A lone tryptophan, set in a helix between two nearby lysines, marked the site on a putative regulatory protein against which an antibody Fv was designed.

Target sequence: MAINDNINKILRDRDLKAWKLAKEIGVDSGNLYAILRGENKNPTIDTLIKIADYLDITLDELVGR

Starting design: VH: QVQLQQSGPRLVRPSQTLSLTCAISGDSSSSDYRAWSWIRQSPSRGLEWLGRTSYNSVWKNYYAVSVKSRITVNPDTSRNQFTLQLNSVTPEDTALYYCARSDLRYYPDPYFDYWGQGTLVTVSS VL: QSALTQPASVSGSPGQSITISCTGTSSNIGLHDAVSWYQQHPDKAPKVLLYDLNVRASGVSSRFSGSKSGNTASLTISGLQAEDQADYHCSSETEDDQNVFGGGTKLTVL

All structures were computed, as was every judgment that a substitution strengthened, weakened or maintained binding; nothing was measured. Antibody residues are labelled HC (heavy chain) or LC (light chain) and numbered sequentially along each chain.

In the starting model, LC L31, H32 and E95 lay against the tryptophan, target W19. Salt bridges joined LC E93 to target K17 and LC D52 to target R37. HC Y33, N56 and Y62 hydrogen-bonded to target R12, D13 and D15, respectively, while CDR-H3 reached target N8, R12, A18, L36 and R37.

## Variant 1

HC P108G, in CDR-H3, was predicted to be neutral. The proline had rested on target A18, whereas glycine only grazed target K17. Neighbouring HC Y107 gained a main-chain hydrogen bond with the backbone of target A18, and HC Y33 lost its bond to target R12. These changes may have offset one another, and the starting design was retained.

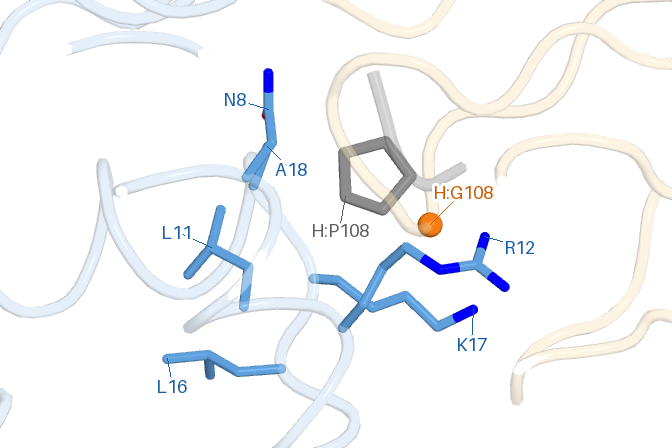
HC P108G near target K17 and A18, with the old side chain in gray, the new residue in orange and target residues in blue. Dashes in these pictures mark polar contacts in a single prediction; the discussion ignores those that don't recur across predictions.

## Variant 2

With HC D109L, also in CDR-H3, predicted binding was unchanged. The aspartate had made marginal contact with target K17 and W19. Leucine settled against that tryptophan, a suitable partner for a nonpolar side chain, but HC Y106 lost its packing with target L36, perhaps cancelling any benefit. The substitution was not kept.

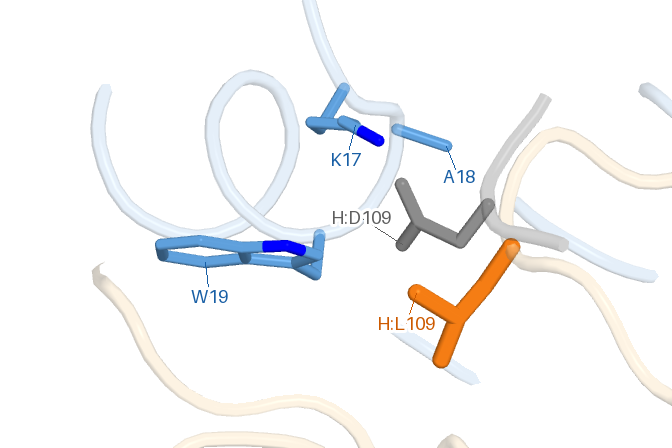
HC D109L beside target K17, A18 and W19.

## Variant 3

HC Y107I in CDR-H3, together with LC A34G in CDR-L1, was computed to be favorable. The tyrosine had only skimmed target N8, A18 and Y33, while isoleucine packed against target R37. HC P108 picked up target L36, and HC Y106 released both target L36 and R37. LC position 34 remained in faint contact with target Y33. A compact, branched side chain may have fitted CDR-H3 better, although neither substitution was tested alone. The pair became part of the best design so far.

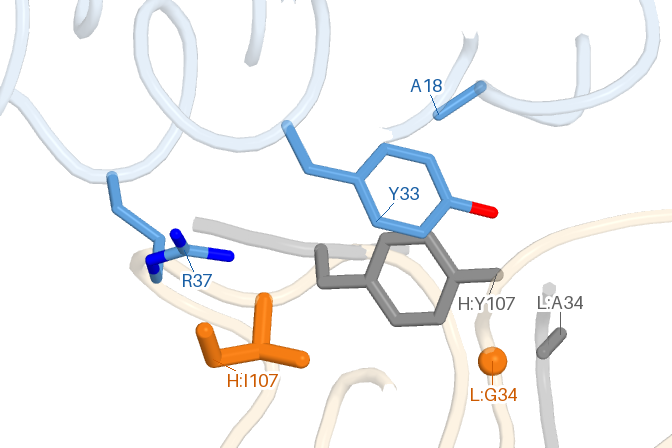
HC Y107I and LC A34G with target A18, Y33 and R37.

## Variant 4

When HC P108G was combined with HC D109S, the modelled interface improved. Glycine gave up the proline's packing on target A18 and L36, and serine only brushed target Y33, to which the aspartate had hydrogen-bonded. The gains lay next door: HC Y106 returned to target L36 and R37, and HC I107 moved from target R37 to the nonpolar L11.

Smaller, less restrictive residues plausibly let the loop seat its hydrophobic side chains. HC P108G alone had been neutral in the starting design, so the benefit may have depended on the serine, the earlier substitutions or both. Both new substitutions were carried forward.

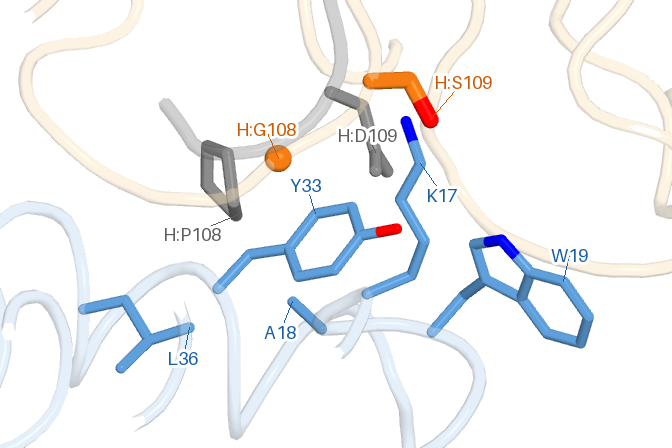
HC P108G and D109S with target A18, W19, Y33 and L36.

## Variant 5

HC Y106H with LC H32W was predicted to be strongly deleterious. In CDR-H3, the tyrosine had covered target L36 and R37, but histidine found no stable partner. In CDR-L1, tryptophan lay against target W19 as the original histidine had. The antibody shifted on the target, with HC I107 leaving target L11 and R12 for Y33 and L36. A smaller, more polar ring may have been a poor replacement for HC Y106, though added bulk in the light chain could also have moved the antibody. Neither substitution was kept.

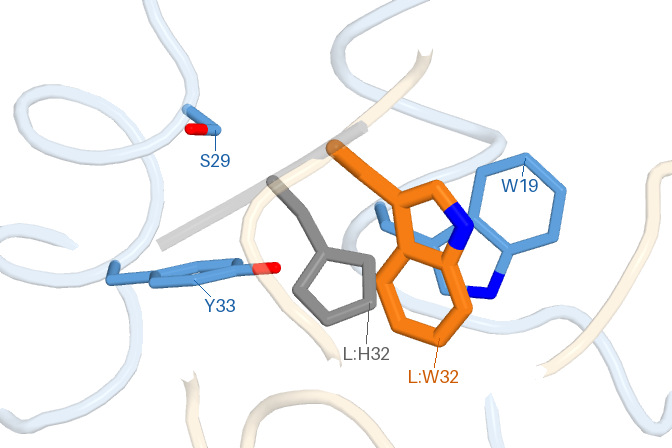
LC H32W with target W19, S29 and Y33.

## Variant 6

The modelled interaction got stronger with HC D32I, in CDR-H1. The aspartate had made no consistent contact, and isoleucine only just reached target R12. Elsewhere, HC N56 exchanged a hydrogen bond to the backbone of target R12 for one to target D13, HC I107 added packing on target N8, and HC S109 hydrogen-bonded to target Y33. Since the new side chain touched so little, its effect was probably indirect, perhaps through the seating of adjacent loops. This variant became the best design so far.

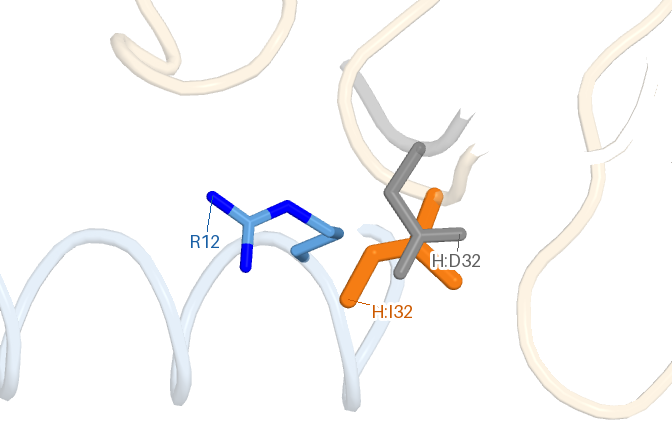
HC D32I near target R12.

## Variant 7

HC R105Q in CDR-H3, paired with LC L31V in CDR-L1, was computed to be unfavorable. Glutamine preserved the main-chain hydrogen bond to target R12, and valine still met target W19. HC N56 even gained a bond to the backbone of target R12, and LC E95 a salt bridge to target K23. The contacts therefore did not explain the decline, although the shorter valine may have covered the tryptophan less well. The pair was discarded.

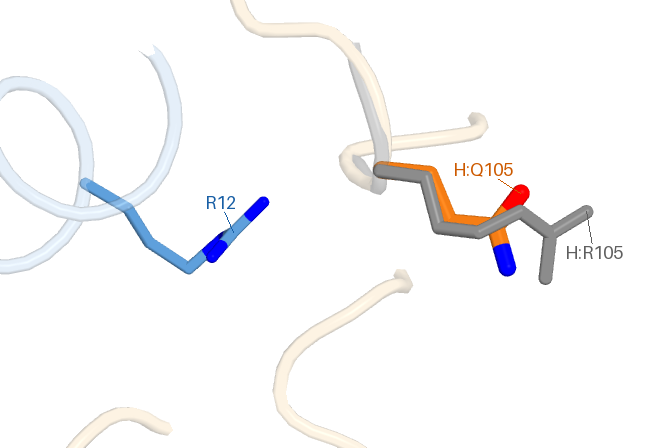
HC R105Q beside target R12.

## Variant 8

Predicted binding was unchanged by HC R34A in CDR-H1 and LC N99F in CDR-L3. Neither position engaged the target consistently before or after, which may explain why such different side chains were tolerated. LC Y51 gained packing on target R37 without evident benefit, and the best design so far stood.

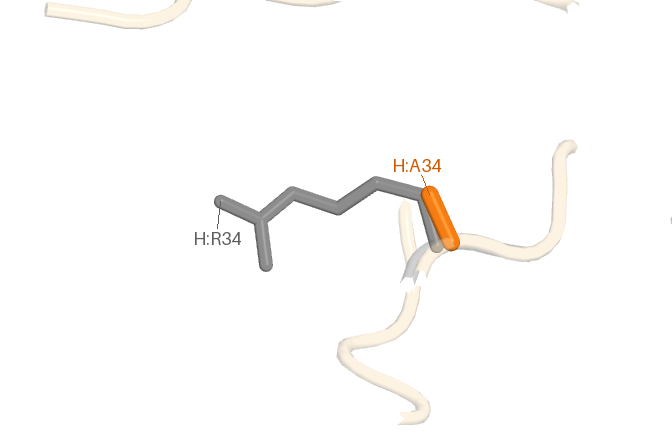
HC R34A, with no target residue near enough to be shown.

## Variant 9

With HC L104Y and HC Y106L, both in CDR-H3, the modelled interface deteriorated sharply. HC position 104 traded its main-chain hydrogen bond to target R12 for packing on target K17. HC position 106 left target Y33, L36 and R37 for N8, L11 and K17, adding a backbone bond with target A18, while HC I107 took over the vacated patch.

The antibody shifted, losing the hydrogen bonds from HC N56, Y62 and R105 to target D13, D15 and R12, respectively. The new packing apparently could not make up for this polar network. Neither substitution could be blamed individually, and both were dropped.

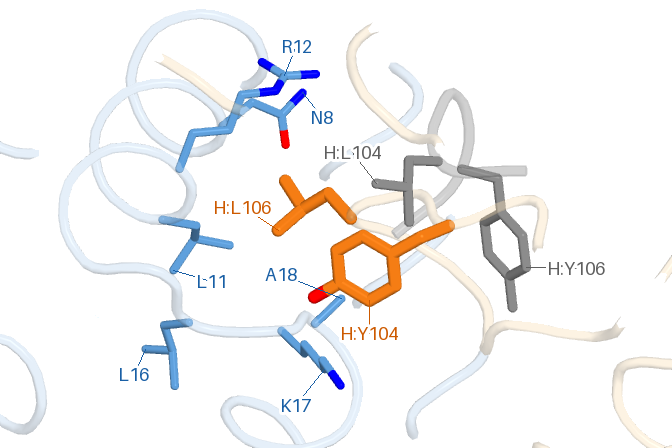
HC L104Y and Y106L with target N8, L11, R12, K17 and A18, the previous binder superimposed on the new pose.

## Variant 10

HC V58R, in CDR-H2, was predicted to be neutral. Neither valine nor arginine made lasting contact with the target, so the added positive charge presumably had no partner there. It was not adopted.

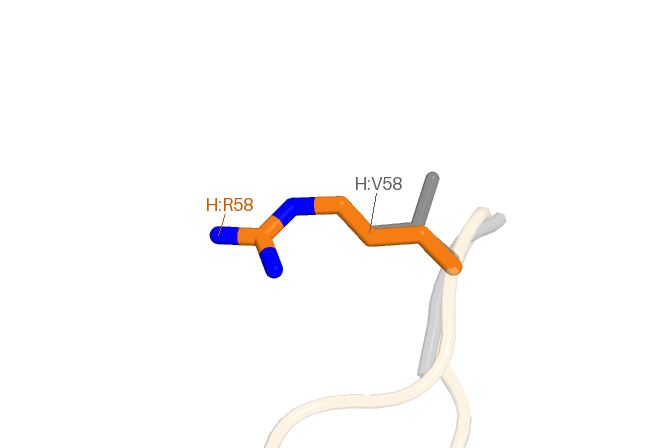
HC V58R, with no target residue within drawing range.

## Variant 11

HC L104T with LC A57P left predicted binding unchanged. Threonine maintained the leucine's hydrogen bond to target R12, as was reasonable for a bond made by the antibody's main chain. LC position 57, in CDR-L2, had no steady partner in either form. Neither substitution was carried forward.

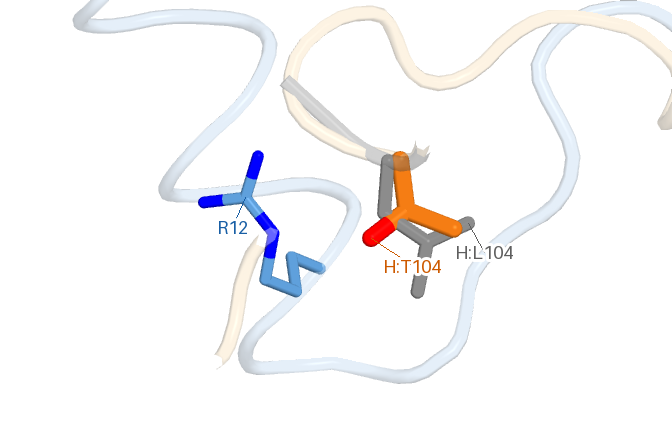
HC L104T next to target R12.

## Variant 12

LC L31W and LC H32D, adjacent in CDR-L1, were together computed to be highly unfavorable. Both original residues had lain against target W19. The variant could not be placed reliably on the target, so its contacts could not be interpreted. Crowding by the larger ring, or a carboxylate beside the target's indole, might have disrupted this patch. The best design so far was retained.

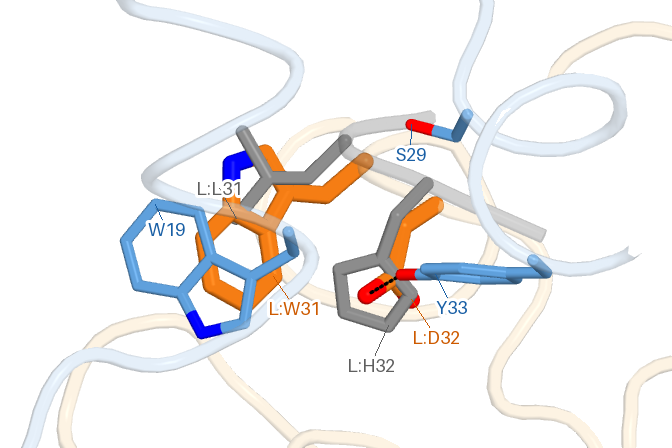
LC L31W and H32D with target W19, S29 and Y33.

## Variant 13

HC L104T, this time with LC N54S, was predicted to be neutral. The main-chain bond to target R12 again survived, and LC position 54 in CDR-L2 made no persistent contact as asparagine or serine. This further suggested that leucine itself was dispensable at HC position 104. The pair was not kept.

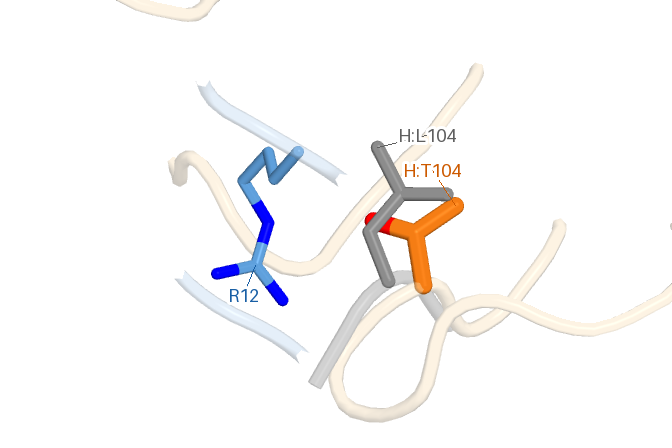
HC L104T shown with target R12.

## Variant 14

Predicted binding was reduced by LC D33T in CDR-L1 with LC V55Q in CDR-L2. Threonine removed a negative charge near target D28 and kept both the main-chain bond to target S29 and the packing on target G30, but lost the hydrogen bond to that glycine's backbone. Glutamine retained the valine's packing on target R37 and added a hydrogen bond to it.

LC E93 gained a bond to target W19, and LC E95 polar contacts with target K20 and K23, while LC L31 came away from target W19. The losses may have outweighed these additions, since exposed polar contacts compete with water. Both substitutions were set aside.

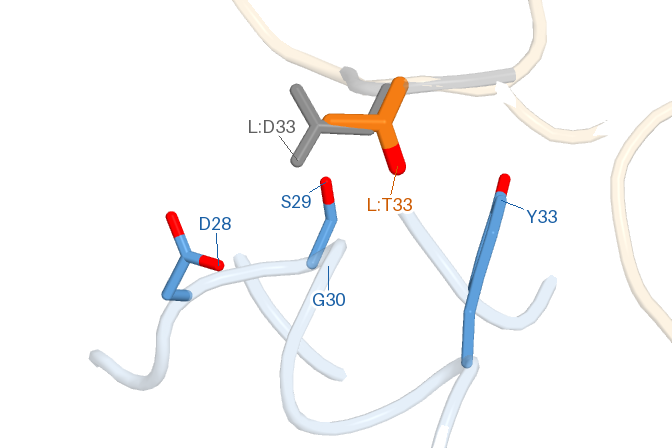
LC D33T with target D28, S29, G30 and Y33.

## Variant 15

LC N99F alone was computed to be neutral. As in variant 8, neither side chain at this CDR-L3 position held any contact with the target. HC N56 gained a hydrogen bond to the backbone of target R12, with no apparent advantage, and the substitution was not retained.

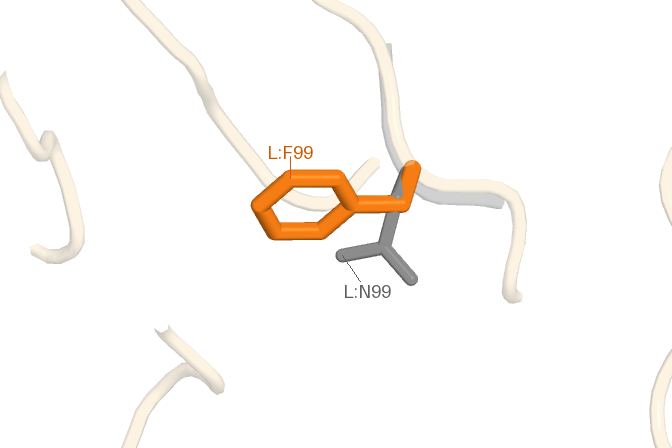
LC N99F, with no target residue close enough to appear.

## The resulting design

The best design overall was variant 6, carrying HC D32I, Y107I, P108G and D109S and LC A34G. Its predicted binding was greatly improved over the start, and its interface was modelled with confidence.

Final design: VH: QVQLQQSGPRLVRPSQTLSLTCAISGDSSSSIYRAWSWIRQSPSRGLEWLGRTSYNSVWKNYYAVSVKSRITVNPDTSRNQFTLQLNSVTPEDTALYYCARSDLRYIGSPYFDYWGQGTLVTVSS VL: QSALTQPASVSGSPGQSITISCTGTSSNIGLHDGVSWYQQHPDKAPKVLLYDLNVRASGVSSRFSGSKSGNTASLTISGLQAEDQADYHCSSETEDDQNVFGGGTKLTVL

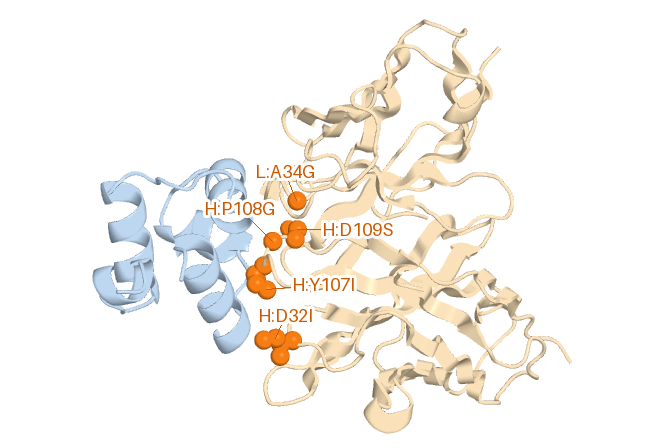
The final complex, with the target in pale blue, the binder in pale orange and side chains that differ from the start as orange spheres.

The predictions favored a CDR-H3 with tyrosine at HC 106 across target Y33, L36 and R37, and a branched aliphatic residue at HC 107 against target N8, L11 and R12. Small residues followed at HC 108 and 109, and isoleucine was preferred to aspartate at HC 32. HC 104 and 105 bonded to target R12 through the main chain, with leucine or threonine accepted at the former, while HC N56 and Y62 supplied hydrogen bonds to target D13 and D15.

In the light chain, the favored arrangement kept LC L31 and H32 on target W19, LC D33 at target S29 and G30, LC V55 on target R37, and the acidic LC D52 and E93 opposite target R37 and K17. Although the evidence came from paired substitutions, the predictions argued against replacing HC Y106 or altering LC 31 to 33. They also gave no reward for extra polar contacts that came at the expense of packing around target W19.